The target is a HepT-like domain-containing protein from Moorellaceae, possibly just one domain of it: MKKKTGDDFYLDSVALNLHSFYTAIEKIFEMIADAVDQSKPLGENWHQALLQQMASEIKLIRPPVISKTTRDELDDYRGFRHVVRNVYAFHLSPAKIAPLVESLPELFRRLQVELEGFLEFLEADG

The starting binder is an antibody Fv, numbered sequentially along each chain: VH: QVQLQQSGTELVMPGASVKMSCKASGYTSVPGSFHWVKQRPGQGLEWIGSIRSDDGDTSHNEKFKGKATLTVDESSSTAYMQLSSLTSEDSAVYFCSRGIIPYRIMDYWGQGTSVTVSS VL: DIVLTQSPAILSVSPGERVSFSCRASQNIGIYLHWYQQRTNESPRLIIKYKKVLASGIPSRFSGSGSGTDFTLSINSVESEDIADYYCQQDASSTLTFGGGTKLELK

In silico complex, binder last:
Amino acid sequence: MKKKTGDDFYLDSVALNLHSFYTAIEKIFEMIADAVDQSKPLGENWHQALLQQMASEIKLIRPPVISKTTRDELDDYRGFRHVVRNVYAFHLSPAKIAPLVESLPELFRRLQVELEGFLEFLEADG
Amino acid sequence: QVQLQQSGTELVMPGASVKMSCKASGYTSVPGSFHWVKQRPGQGLEWIGSIRSDDGDTSHNEKFKGKATLTVDESSSTAYMQLSSLTSEDSAVYFCSRGIIPYRIMDYWGQGTSVTVSS
Amino acid sequence: DIVLTQSPAILSVSPGERVSFSCRASQNIGIYLHWYQQRTNESPRLIIKYKKVLASGIPSRFSGSGSGTDFTLSINSVESEDIADYYCQQDASSTLTFGGGTKLELK
Repeated sequence: MKKKTGDDFYLDSVALNLHSFYTAIEKIFEMIADAVDQSKPLGENWHQALLQQMASEIKLIRPPVISKTTRDELDDYRGFRHVVRNVYAFHLSPAKIAPLVESLPELFRRLQVELEGFLEFLEADG
Repeated sequence: QVQLQQSGTELVMPGASVKMSCKASGYTSVPGSFHWVKQRPGQGLEWIGSIRSDDGDTSHNEKFKGKATLTVDESSSTAYMQLSSLTSEDSAVYFCSRGIIPYRIMDYWGQGTSVTVSS
Repeated sequence: DIVLTQSPAILSVSPGERVSFSCRASQNIGIYLHWYQQRTNESPRLIIKYKKVLASGIPSRFSGSGSGTDFTLSINSVESEDIADYYCQQDASSTLTFGGGTKLELK
């Protein structure tokens, strides 16, 4: 087994944080699918299907939870997490991680605004 | 938080076209929709159409199909509306508005662009 | 298209009175009904979203209620700054519509 350097520990830490970020967001989406939609996607591609479901309007039930732009950006993080879960980390490189790190602050801000807007809908529906 | 600045007054001849703009500033990294609304003097509000900033998808009031063409430049957060084949019926103030989520509430409004079609 | 019918066309009130605006939809639109205020020579301003949620900065004297097809905007004590035209708007479909408006004026 190759001995890790300080740079390798940094990349592993960043990869774990990116994984945790998407896992937390997906948990929120699962809660919405259960509580509001009363329908969760099934099958081997359910992670991607859940993300698509959150970007879709369900007529007279709820508006989209996130925009198409946010869905597409989150899909990059979903894909990265899939690789981390199924491929040992020694295949990771700064070139694959850097775009995700660079885009995260704006994505998080946008996601926060979109989720706050959805909470306003839920408040009115109650 | 979001501010919408519309282009200036237009004085135009019948049969001409006009293209007006609506620039969003402030909280513009969030995808949403631009909506265009017509108001003739002393009249109510009439929805013309909408365009989504995330994919450019448009919807139009049937009355304005062929009259109004909507575009958006996501990089500059600017929406455009072109009105073609102008007649006196097109003399109005044209508002742009923008919503975030749900994308079809008009949270923010521009100051309006006045269009006068001379007879 | 979903037609929104506002009534009456004009409401005349004295300061301090309670006033209610009616908006009726041609079909069930759930909670997808929003209210706008437009003072003379100004742009419209969002005041109520989803039938009852006050927009940011809107005074608590404004309220909304209703369901399905019948919606009401209320001002519990009219002030001079409330003199304006009021419009309802639906987004239950991708074809957005406004009501014809109700003018609020002083007696």

The site spans target residues E57 to T69, mostly loop, and a helical face from E106 to D125. Binder residues carry VH or VL throughout, and unprefixed residues are the target's. At the start, VH lies against K68, T69, R109, R110 and V113, while VL covers P63, E120, F121, A124 and D125. Every structure and binding effect here is predicted by computation, not measured.

## VH D54S and VL Y32W

What happens when VH D54S is combined with VL Y32W? The modelled interaction gets much weaker. In the starting design, VH D54 grazes S67, K68 and T69, and VL Y32 packs against P63 and F121. The mutant has no reliable pose, so we cannot tell whether the lost charge or the larger ring is responsible.

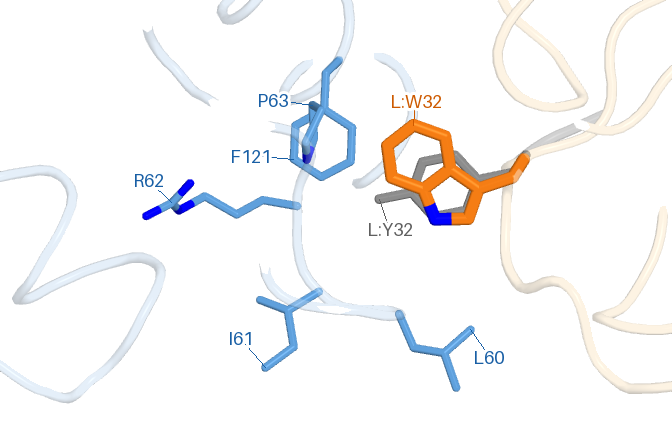
VL Y32W near L60, R62, P63 and F121, with the old side chain gray, the new one orange and target residues blue. Only one of the repeated predictions is pictured each time, with dashes for its possible hydrogen bonds; the text follows the consensus of the predictions, so the two can differ.

## VH D54S

And VH D54S by itself? Again the modelled interaction is far weaker, with no dependable pose. The aspartate's light contacts hardly explain this, though its charge near K68 may matter. Since this edit suffices for a large loss, the previous mutant says little about tryptophan.

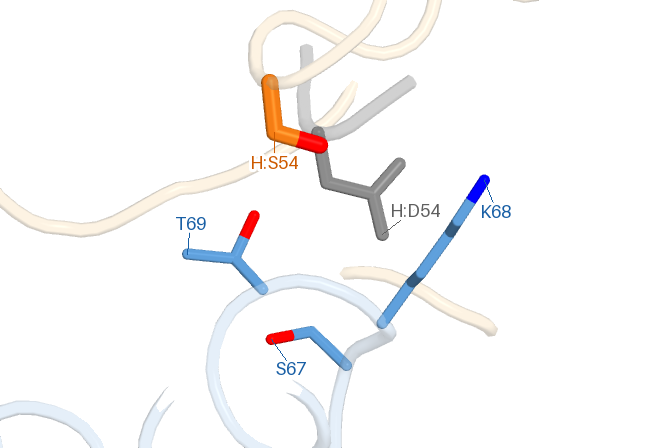
VH D54S laid onto the earlier pose, beside S67, K68 and T69.

## VH D55A and VH I101R

How do VH D55A and VH I101R fare together? They sharply weaken the modelled interaction. Alanine cannot keep the salt bridge from VH D55 to K68, and arginine puts a long, charged chain where VH I101 brushes S67 and E114. The pose is uncertain, and either edit could be at fault.

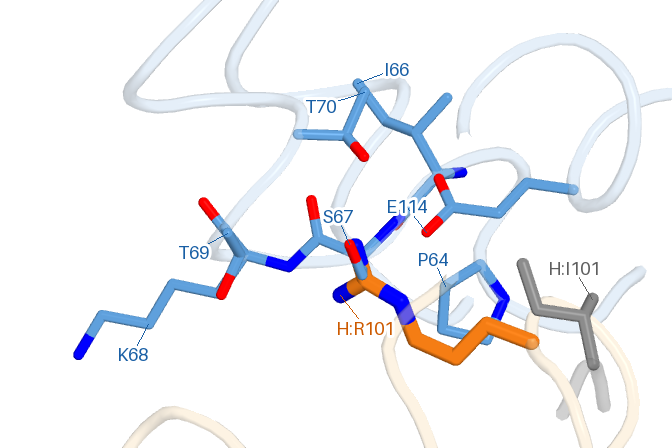
VH I101R laid onto the earlier pose, near I66, S67 and E114.

## VL Y32N and VL Y50V

What about VL Y32N with VL Y50V? The modelled interaction becomes much weaker, and the binder cannot be placed reliably. Both tyrosines lie against F121, with VL Y32 also on P63 and VL Y50 on E120 and A124. Smaller side chains probably cover this patch poorly, but the two effects cannot be separated.

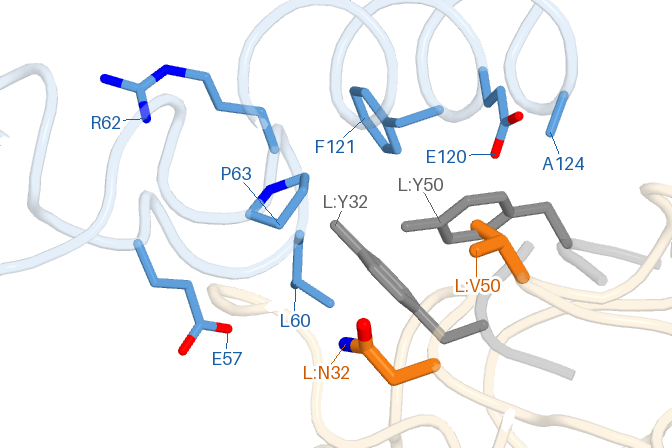
VL Y32N and VL Y50V near P63, E120, F121 and A124.

## VL Y50L

What does VL Y50L do alone? It leaves the modelled interaction far weaker, without a trustworthy pose. Leucine is hydrophobic but lacks tyrosine's flat ring and hydroxyl, so packing across E120, F121 and A124 seems to need more than a greasy side chain.

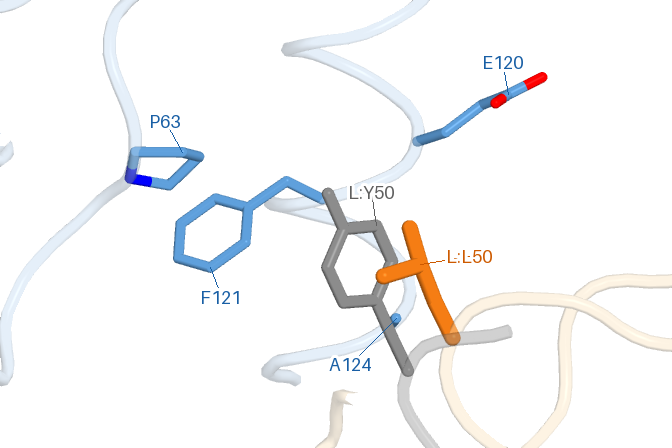
VL Y50L beside E120, F121 and A124.

## VH D55Y

Where does VH D55Y take us? To a much weaker modelled interaction. A bulky, neutral ring replaces the carboxylate that pairs with K68. No convincing pose emerges, so blaming the lost salt bridge is an inference.

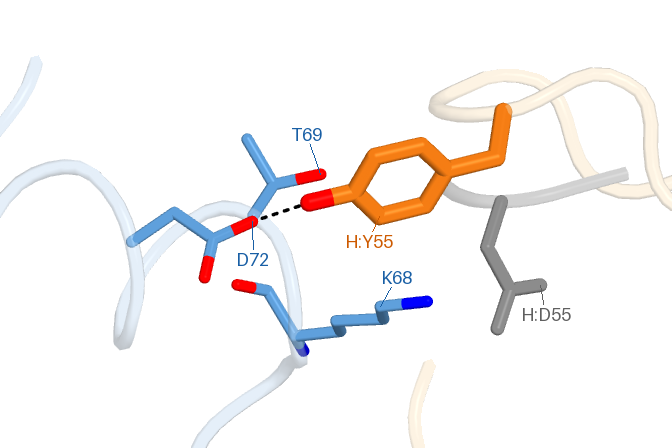
VH D55Y near K68, T69 and D72.

## VH D55Y and VH I100G

Suppose VH D55Y comes with VH I100G? The modelled interaction is again far weaker than the current lead's, and the pose unresolved. Glycine removes the side chain that rests on V113, but VH D55Y already causes a large loss, so the cost of glycine is unknown.

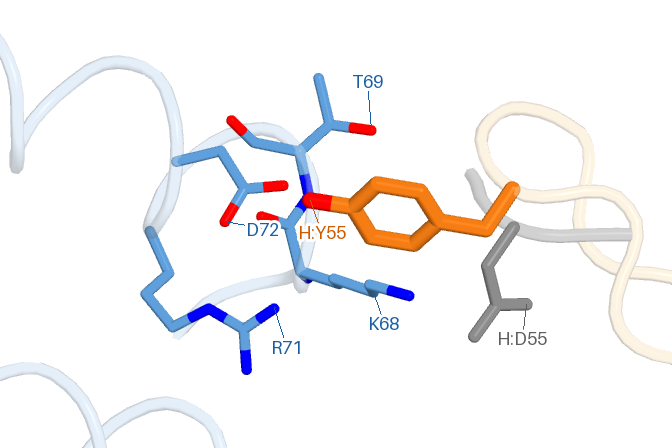
VH D55Y laid onto the earlier pose, near K68, T69, R71 and D72.

## VH D54V

How does VH D54V compare? The modelled interaction weakens greatly, leaving no credible pose. Valine offers neither charge nor side-chain hydrogen bonding to S67, K68 and T69. With polar serine also faring badly, the acid group looks like the missing feature.

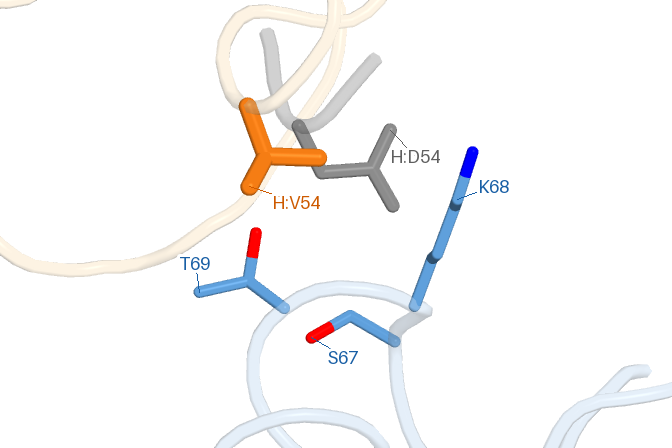
VH D54V laid onto the earlier pose, beside S67, K68 and T69.

## VH D55E

What follows from VH D55E? The modelled interaction gets weaker, though less drastically than with tyrosine. Glutamate keeps the charge that pairs with K68 but adds a methylene, and the pose is still uncertain. Both charge and reach appear to count here.

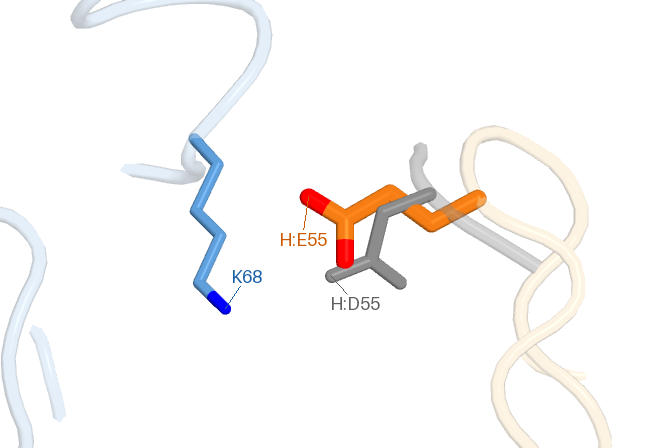
VH D55E next to K68.

## VH I101A

What is the effect of VH I101A? The modelled interaction gets stronger, and this mutant becomes the current lead. Isoleucine only skims S67 and E114, and alanine keeps just the light touch on S67. The contacts do not explain the gain; perhaps less bulk lets CDR-H3 settle more comfortably.

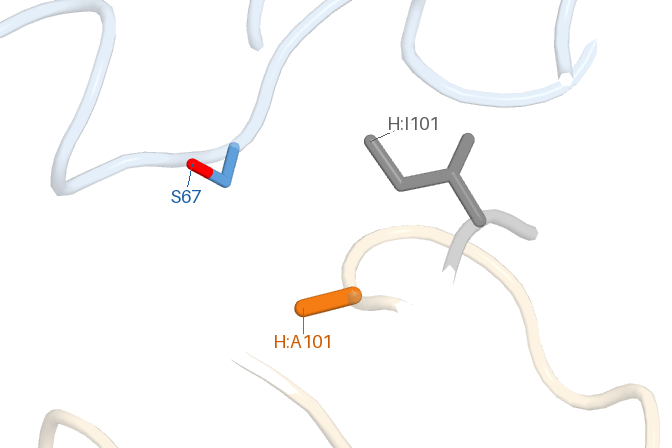
VH I101A beside S67, with the old binder laid onto the new pose.

## VH D54H

How does the current lead respond to VH D54H? Its modelled interaction becomes far weaker. The aspartate here just reaches T69, and the histidine mutant has no reliable pose. Like serine and valine, histidine lacks a negative charge, which may be the common cause.

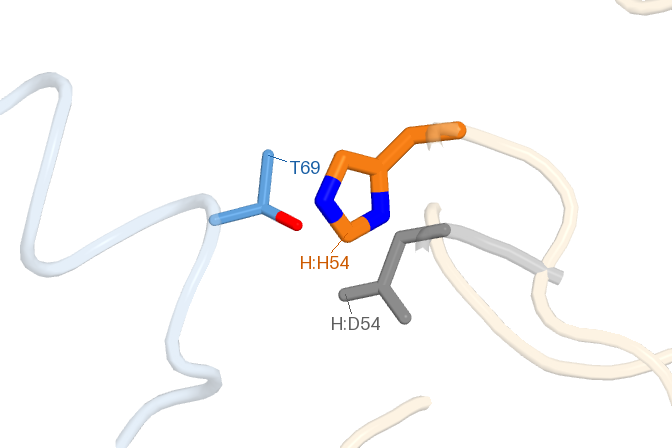
VH D54H next to T69.

## VH Y103F

What comes of VH Y103F? It strengthens the modelled interaction and joins VH I101A in the current lead. Tyrosine packs on P63 and G117 and hydrogen-bonds to the backbone of V65, E114 and F118. Phenylalanine gives up those bonds, keeps the packing and extends it to F118. Burying a hydroxyl costs it its water, and these bonds may not repay that cost.

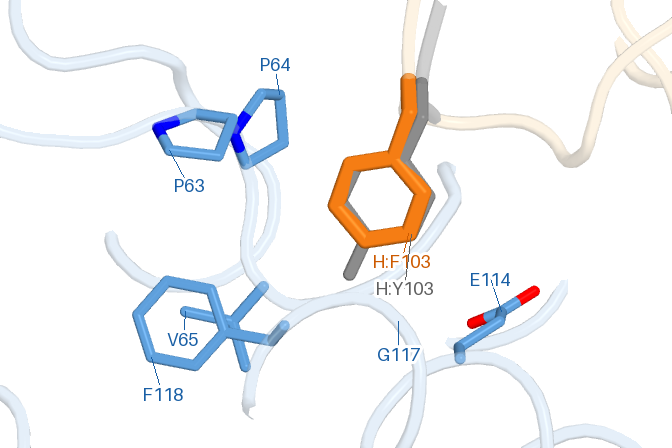
VH Y103F among P63, V65, E114, G117 and F118.

## VH D54E and VH D55L

What if VH D54E and VH D55L arrive together? A much weaker modelled interaction results, with no settled pose. In the current lead, VH D54 hydrogen-bonds to the K68 backbone, while VH D55 packs on that lysine and forms a salt bridge with it. Leucine cannot supply the charge, although this pair does not isolate its effect.

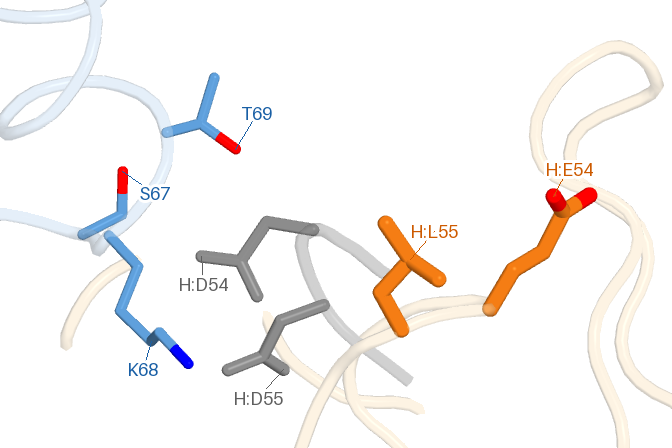
VH D54E and VH D55L laid onto the earlier pose, near S67, K68 and T69.

## VH S29Y and VH A101H

How do VH S29Y and VH A101H play out? The modelled interaction is far weaker. At VH 29, tyrosine keeps serine's glancing contacts with E106 and R109 but loses R110. At VH 101, where alanine brushes S67 and E114, histidine packs on I66 and E114 and hydrogen-bonds to the V65 backbone. Meanwhile VH P102 loses its packing on I66. Histidine may be displacing its neighbour, but tyrosine could also contribute.

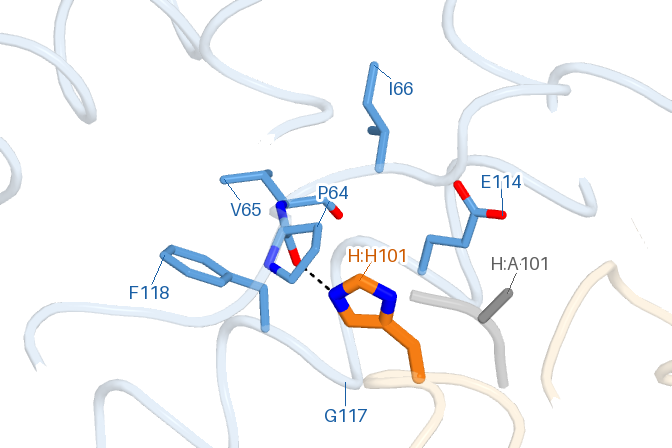
VH A101H near V65, I66 and E114, with the old binder laid onto the new pose.

## VL G30A and VL Y32F

What do VL G30A and VL Y32F bring? The modelled interaction grows stronger, and both edits enter the current lead. Alanine packs on L60, which glycine only grazes. Phenylalanine keeps tyrosine's packing on L60, P63 and F121, and trades a hydrogen bond to the R62 backbone for packing on that residue. VL V53 also gains contact with E123. A closer nonpolar fit is plausible, though neither edit can be credited alone.

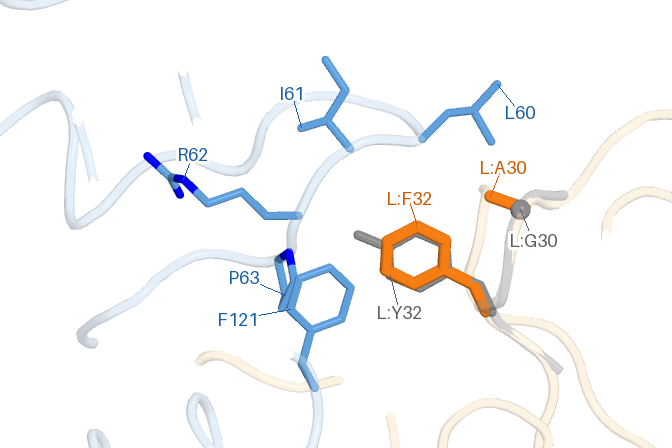
VL G30A and VL Y32F near L60, R62, P63 and F121.

## VH D54E

And VH D54E on its own? The modelled interaction is essentially unchanged, so the current lead keeps aspartate. Either acid hydrogen-bonds to T69, suggesting that charge matters more than length here. This also points to VH D55L as the likelier problem in the earlier pair, though that mutant had a different parent.

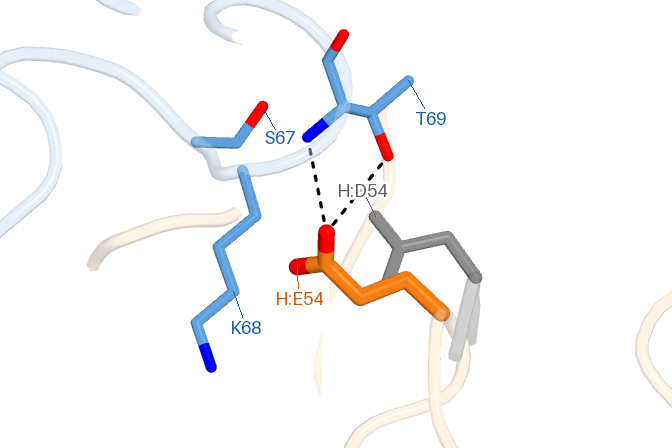
VH D54E beside S67, K68 and T69.

## What this target wants

The best design carries VH I101A, VH Y103F, VL G30A and VL Y32F, and its modelled interaction is much stronger than at the start, with a confidently predicted interface: VH: QVQLQQSGTELVMPGASVKMSCKASGYTSVPGSFHWVKQRPGQGLEWIGSIRSDDGDTSHNEKFKGKATLTVDESSSTAYMQLSSLTSEDSAVYFCSRGIAPFRIMDYWGQGTSVTVSS VL: DIVLTQSPAILSVSPGERVSFSCRASQNIAIFLHWYQQRTNESPRLIIKYKKVLASGIPSRFSGSGSGTDFTLSINSVESEDIADYYCQQDASSTLTFGGGTKLELK

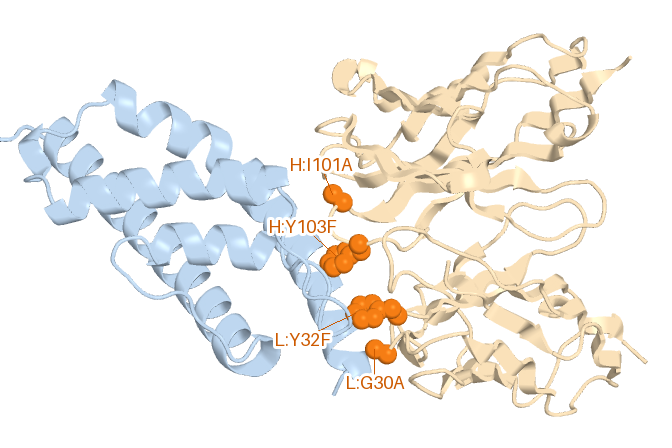
The final complex, with the target pale blue, the binder pale orange and the changed side chains as orange spheres.

The predictions favor nonpolar packing around L60, P63, F118 and F121. That means phenylalanine at VH 103, alanine and phenylalanine together at VL 30 and 32, and tyrosine retained at VL 50. They also favor small alanine at VH 101, beside VH P102 as it packs on P64, I66, S67 and E114.

Near K68 and T69, they favor acids: aspartate or glutamate at VH 54, and aspartate at VH 55. In the final model, however, VH D57 makes the salt bridge to K68, so the preference at VH 55 may reflect more than one ion pair.

Other support comes from VH Y27, V30 and I100 on V113, VL I31 on F121, and salt bridges from VH R104 to E57 and VL K49 to E120, none of them edited alone. The predictions argue against removing either acid at VH 54 and 55 or putting an aliphatic side chain at VL 50, and, more tentatively, against bulk at VH 101.